# Shaping a minibinder against a PTS EIIB component

The target is the N,N'-diacetylchitobiose-specific EIIB component of the *Escherichia coli* PTS system.

Target sequence: MEKKHIYLFCSAGMSTSLLVSKMRAQAEKYEVPVIIEAFPETLAGEKGQNADVVLLGPQIAYMLPEIQRLLPNKPVEVIDSLLYGKVDGLGVLKAAVAAIKKAAAN

Starting binder: SEEEEMEFISERRRQRLLEEYRRGGVRGARRWIRRMYELLREVHLDEEYARRFLRAARRFLRRIQ

Folding the sequences together gives this model.
């Protein structure tokens, strides 16, 4: 089975490295076939083309309509601010997988 | 086959199931299996994966009793 790509975008100066690390640890622990990477928000249009789901840090929630326009065939979601603040890697992983599944059902 | 089913549940998961069994007996092990099943159902793209885990975990639990 080919791995699914979960790409996160956040504003400059905001660290998502811990969140990504925790998400990767959970994916490994539960043997979920995903590739998880984070990029600066300015690369959303470019990098998002290769994503199976695009996640936006809550600080750039205002960019959602623009990113959806740039990526009309991709699921794009804002990370729940509670999950982001708690650095809840499993919670965000669940949301990402749910979004992939929802897109596949359509 | 039973051998194929046993290989489906990883060594790490078998060790964790043993730990839960030692800690809380059959009830504790079953609780962990249910929690793991629910989690796998949410995070895996293949809906059958969680069901295969459930069957393998229950079989393993029967053998260690």
């Amino acid at each position: 089975m080919e791995k699914k790509h979960i790409y996160l975008f956040c504003s400059a100066g905001m660290s998502t490295s811990l969140l990504v690390s925790k998400m990767r640890a959970q994916a490994e622990k539960y043997e979920v076939p995903v590739i998880i990477e984070a990029f600066p928000e300015t690369l959303a249009g470019e990098k998002g083309q290769n994503a199976d789901v695009v996640l936006l840090g809550p600080q750039i929630a205002y960019m959602l309509p623009e990113i959806q326009r740039l990526l009309p065939n991709k699921p794009v979601e804002v990370i729940d601010s509670l999950l982001y603040g708690k650095v809840d890697g499993l919670g965000v992983l669940k949301a990402a997988v749910a979004a992939i599944k929802k897109a596949a059902a359509n | 086959s039973e051998e194929e089913e046993m290989e489906f549940i990883s060594e790490r998961r078998r060790q964790r199931l043993l730990e839960e069994y030692r800690r809380g007996g059959v009830r504790g092990a079953r609780r962990w299996i249910r929690r793991m099943y629910e989690l796998l159902r949410e995070v895996h793209l293949d809906e059958e994966y969680a069901r295969r885990f459930l069957r393998a975990a229950r079989r393993f639990l029967r053998r260690i009793q």

All structures and binding outcomes here are predictions, with no experimental measurements behind them.

## The polar contacts at target Lys101 and Glu31

The first design carries R35E/E47P. Binder Arg35 has no lasting target contact, while loop residue Glu47 forms a salt bridge with target Lys101. The variant is predicted to bind more strongly than the start and becomes the working design. Neither new residue holds the target, but binder Leu45 now meets target Pro33. Proline may stiffen the loop usefully, although the mutations' effects cannot be separated.

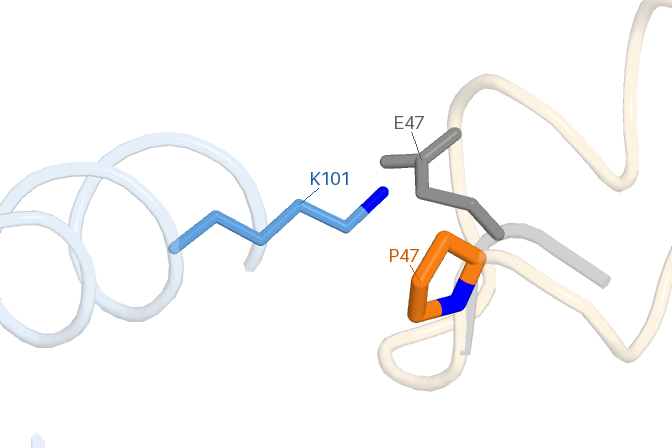
E47P beside target Lys101, with the old side chain gray, the new one orange and the target blue. Each close-up shows one of several predicted models, with close polar atoms joined by dashes; a bond that most other predictions lack is treated as absent in the text.

Next comes S10Y/Y49K, replacing binder residues that each hydrogen-bond to target Glu31. Grafting the pair onto the working design loosens its predicted grip, and it is dropped. The modelled placement is unreliable, so blaming the loss of those bonds is conjecture.

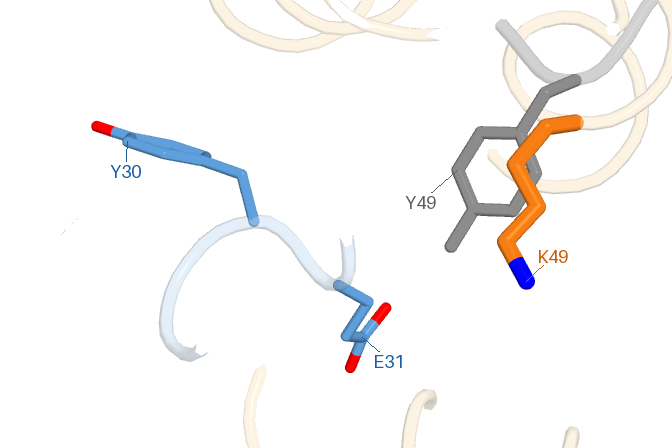
Y49K near target Tyr30 and Glu31.

V43Y/Y49K combines the same lysine with a mutation of binder Val43, which rests against target Tyr30, Val32 and Lys94. With both in place, the binder is expected to bind about as well, and the working design stays. The binder shifts: Tyr43 lies against target Val97, Ala98 and Lys101, and Lys49 has no steady partner. New contacts with target Lys29 may offset those lost by binder residues 40 to 42.

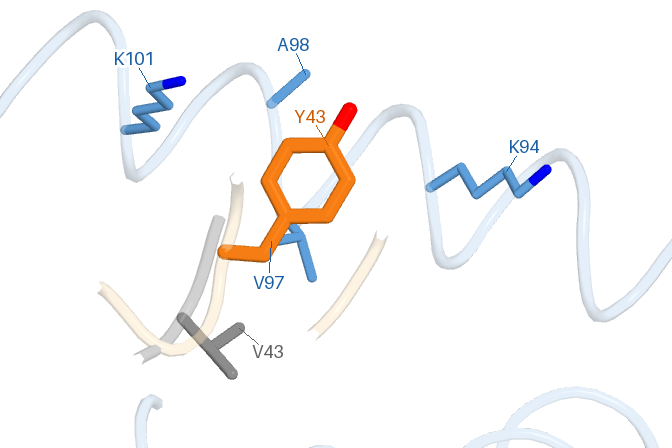
V43Y, with the old binder overlaid on the new pose, near target Lys94, Val97, Ala98 and Lys101.

## The surface around target Tyr30

L39V shortens a side chain on binder helix 3 that touches target Tyr30. With valine in place, the target is engaged far better in the prediction, and the mutation is kept. Val39 reaches both Tyr30 and target Leu90. Binder Val43 gains target Leu93, His44 bonds to the Tyr30 backbone, and Leu45 trades several contacts for target Lys101. The smaller hydrophobic group probably lets the helix settle more snugly.

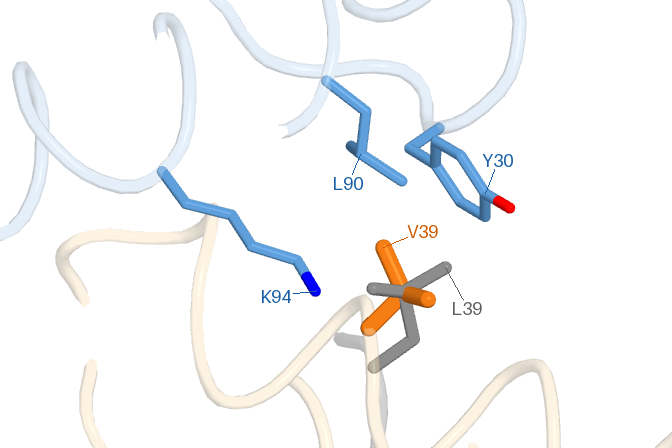
L39V among target Tyr30, Leu90 and Lys94.

In D46V/Y49T, the outgoing binder residues only graze the target, Asp46 at Met1 and Tyr49 at Glu31. The computed outcome is a decline, and the pair is discarded. Neither replacement keeps a contact, and binder Leu45 loses target Lys101, although binder Arg12 gains a salt bridge to target Glu28. These peripheral changes do not clearly explain the result.

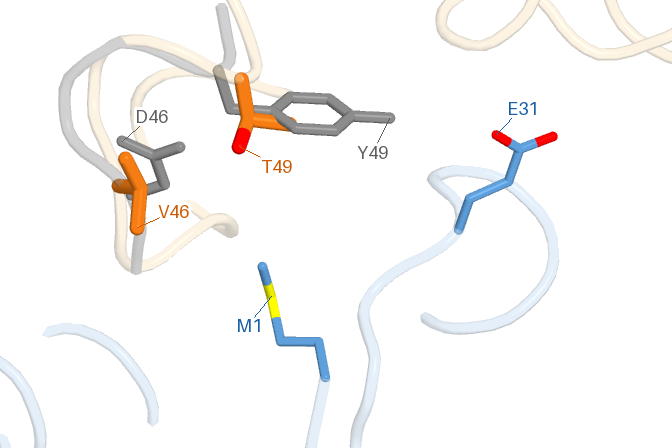
D46V/Y49T near target Met1 and Glu31.

L40Y/H44W introduces larger aromatic groups. Binder Leu40 touches target Tyr30, while His44 bonds to the Tyr30 backbone, touches target Val32 and uses its own backbone to bond to target Lys101. The variant seems, in the model, to bind far less strongly and is not kept. The new residues preserve those contacts, and Trp44 adds a bond to the target Glu31 backbone. However, binder Val39 loses target Leu90, and binder Ser10 and Arg13 lose their bonds to Glu31 and Tyr30, respectively. The added bulk may displace neighbouring parts of the interface.

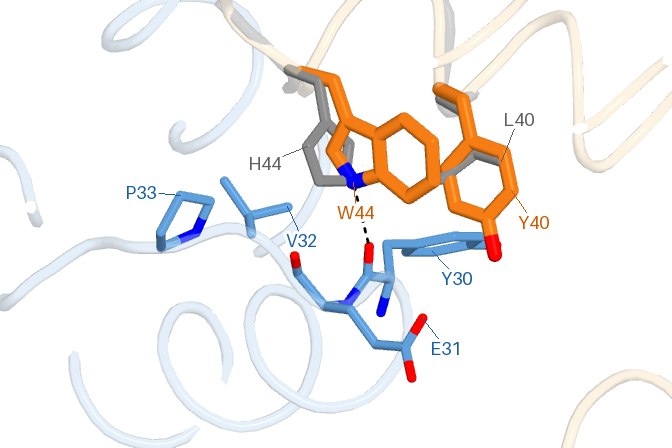
L40Y/H44W beside target Tyr30, Glu31, Val32 and Pro33.

V39E/V43A alters binder Val39, which contacts target Tyr30 and Leu90, and binder Val43, which contacts target Val32 and Leu93. Adding these mutations greatly loosens the predicted grip, so both valines stay. Glu39 forms a salt bridge with target Lys94 and both new residues touch Tyr30, but their other hydrophobic contacts disappear. An exposed charge pair is probably poor compensation for that lost packing.

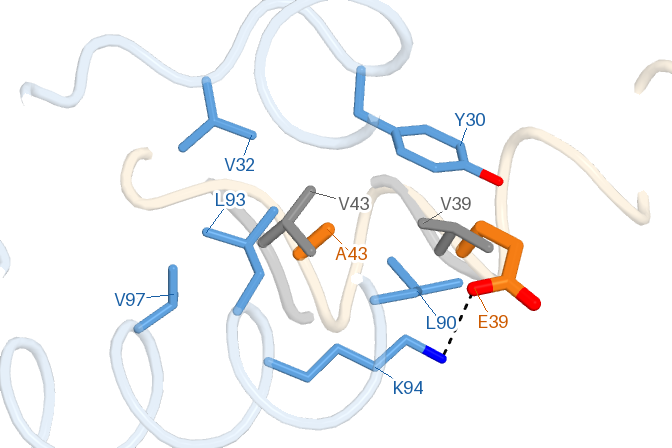
V39E/V43A among target Tyr30, Val32, Leu90, Leu93, Lys94 and Val97.

## The target backbone at Tyr30 and Glu31

R13M/H44N replaces binder residues that both hydrogen-bond to the target Tyr30 backbone. Arg13 also pairs with target Glu31, and His44 leans on target Val32. With these mutations, the binder is expected to bind worse, and they are set aside. Met13 touches Tyr30 and Glu31 without polar bonds, while Asn44 keeps its hydrogen bonds but loses Val32. Either loss could contribute, as could the binder valines parting from target Leu90 and Leu93.

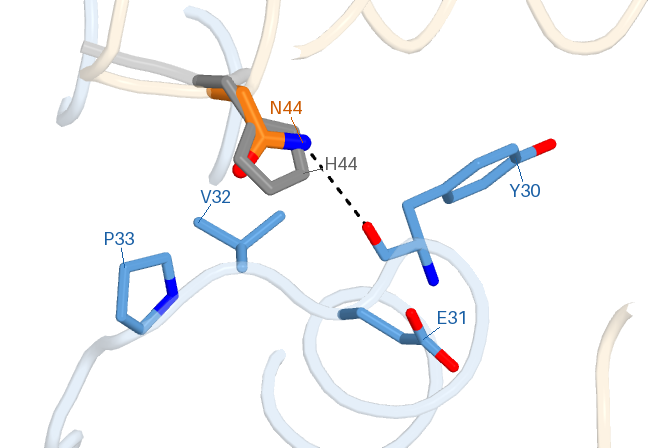
H44N beside target Tyr30, Glu31, Val32 and Pro33.

H44Q/R51D puts a longer amide in place of the same histidine and reverses the charge of binder Arg51, which has no stable target contact. The target is now engaged better in the model, and this becomes the working design. Gln44 bonds to the backbones of target Tyr30 and Glu31 while retaining Val32 and Lys101. Its slim, flexible reach is a plausible cause, though Asp51, also without a partner, might act through overall charge.

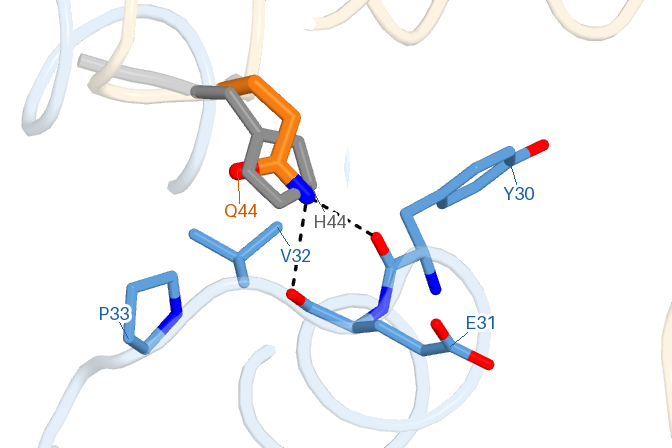
H44Q beside target Tyr30, Glu31, Val32 and Pro33.

Q44N then removes a single methylene from that backbone-bonding glutamine. The computed outcome is a large decline, so Gln44 remains. Asn44 still bonds to target Tyr30 but loses Glu31 and Val32. Since the amide group is unchanged, insufficient reach is the likely reason.

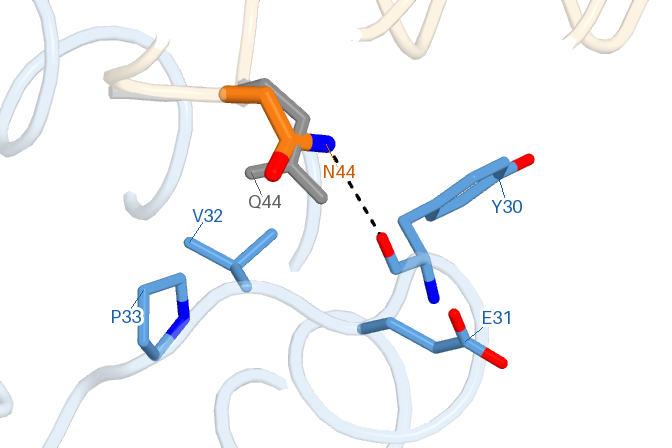
Q44N beside target Tyr30, Glu31, Val32 and Pro33.

## The patch at target Pro33 and its polar border

M36F/L45V changes binder Met36, which lies against target Tyr30, and binder Leu45, which sits among target Lys4, Pro33 and Ile100. The variant is predicted to bind less strongly than the working design and is dropped. Phe36 still touches Tyr30, whereas Val45 meets target Met1 and Lys4 but leaves Pro33 and Ile100. Valine may be too short for this patch, although Phe36 could share the blame.

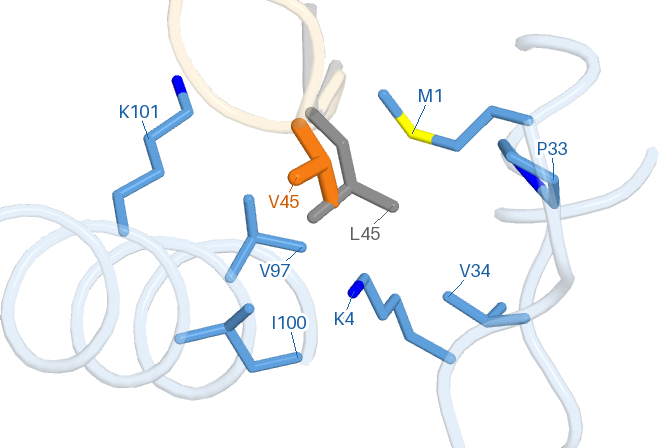
L45V near target Met1, Lys4, Pro33, Val34, Val97, Ile100 and Lys101.

I9L/E11P/L45F enlarges the same leucine and mutates binder Ile9 and Glu11, neither of which has a steady hold on the target. Grafting them onto the working design improves its predicted grip, and all are carried forward. Phe45 keeps leucine's partners and adds target Met1, Val34 and Val97, while Leu9 and Pro11 make no lasting contact. The broader hydrophobic surface could help, but so could a proline steadying the start of binder helix 2.

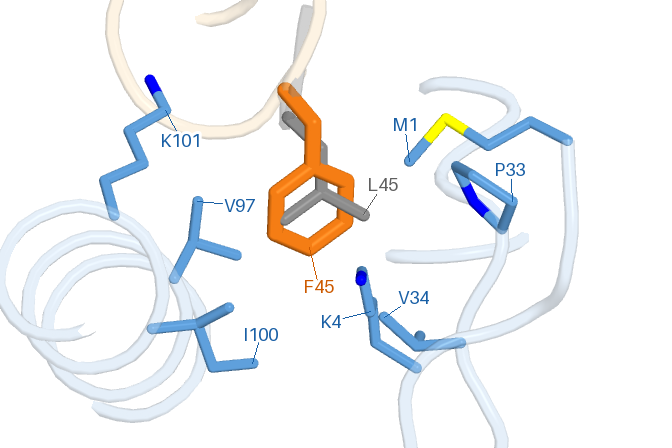
L45F near target Met1, Lys4, Pro33, Val34, Val97, Ile100 and Lys101.

Q44N recurs in this new background, where binder Gln44 still bonds to the backbones of target Tyr30 and Glu31. With asparagine in place, the binder is expected to bind far worse, and glutamine stays. Both bonds vanish, leaving only the link from the residue's own backbone to target Lys101. This strengthens the inference that length matters here.

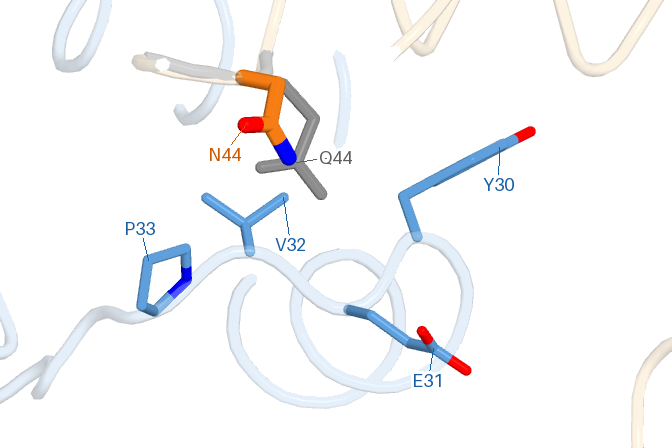
Q44N near target Tyr30, Glu31, Val32 and Pro33.

R13L/R52A removes binder Arg13, with its bond to target Tyr30 and salt bridge to target Glu31, along with binder Arg52, which has no regular partner. In the prediction, the target is engaged about as well as by the working design, which is retained. Leu13 merely touches Glu31, and binder Arg12 switches from target Glu28 to the backbone of target Lys29. The polar bonds of Arg13 thus appear dispensable, perhaps because water competes for them.

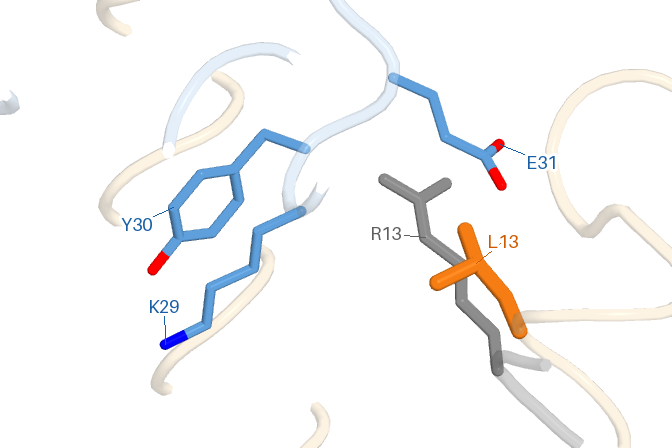
R13L beside target Lys29, Tyr30 and Glu31.

F45L restores leucine where binder Phe45 spreads over target Met1, Lys4, Pro33, Val34, Val97 and Ile100. The computed outcome is essentially no change, and Phe45 stays. Leu45 gives up only Met1 and Val34. The ring's extra contacts therefore seem to add little, suggesting that I9L, E11P or both contribute to the earlier gain in a way the contacts do not explain.

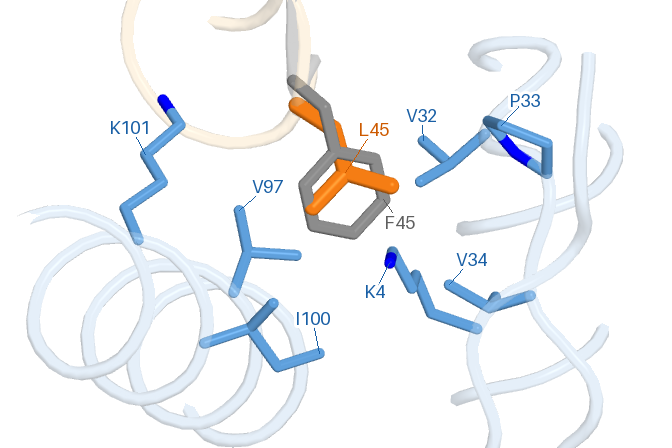
F45L near target Lys4, Val32, Pro33, Val34, Val97, Ile100 and Lys101.

## The whole interface

The best design carries I9L/E11P/R35E/L39V/H44Q/L45F/E47P/R51D. It is predicted to bind far better than the start, with a confidently modelled interface.

Final binder: SEEEEMEFLSPRRRQRLLEEYRRGGVRGARRWIREMYEVLREVQFDPEYADRFLRAARRFLRRIQ

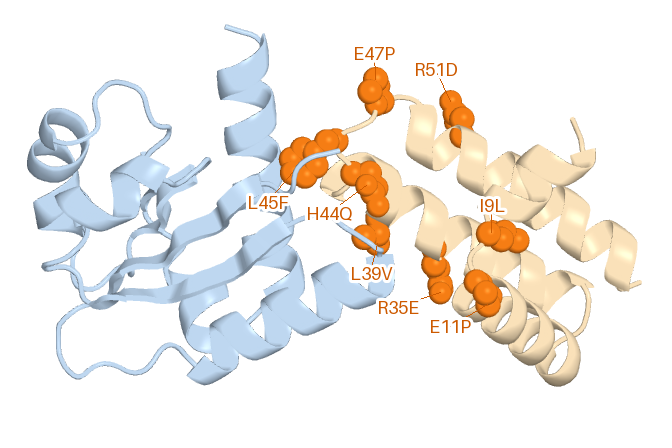
The final complex, with the target pale blue, the binder pale orange and side chains that differ from the start as orange spheres.

The predictions favor a compact hydrophobic face on binder helix 3. Met36, Val39, Leu40 and Val43 gather around target Tyr30, with the valines extending to target Leu90, Val32 and Leu93. Val39 is the clearest individual gain. In the adjoining binder loop, they favor glutamine at 44, long enough to bond to the target backbone at Tyr30 and Glu31, and leucine or phenylalanine at 45 to cover target Pro33 and Ile100. Binder Ser10, Arg12, Arg13 and Glu42 supply polar contacts around this core, though position 13 also tolerates leucine.

Above all, the predictions argue against shortening Gln44 to asparagine. On the less certain evidence of paired mutations, they also disfavor bulky aromatics at 40 and 44, a charge at 39 with alanine at 43, valine at 45 with phenylalanine at 36, and replacing Tyr49 together with Ser10 or Asp46.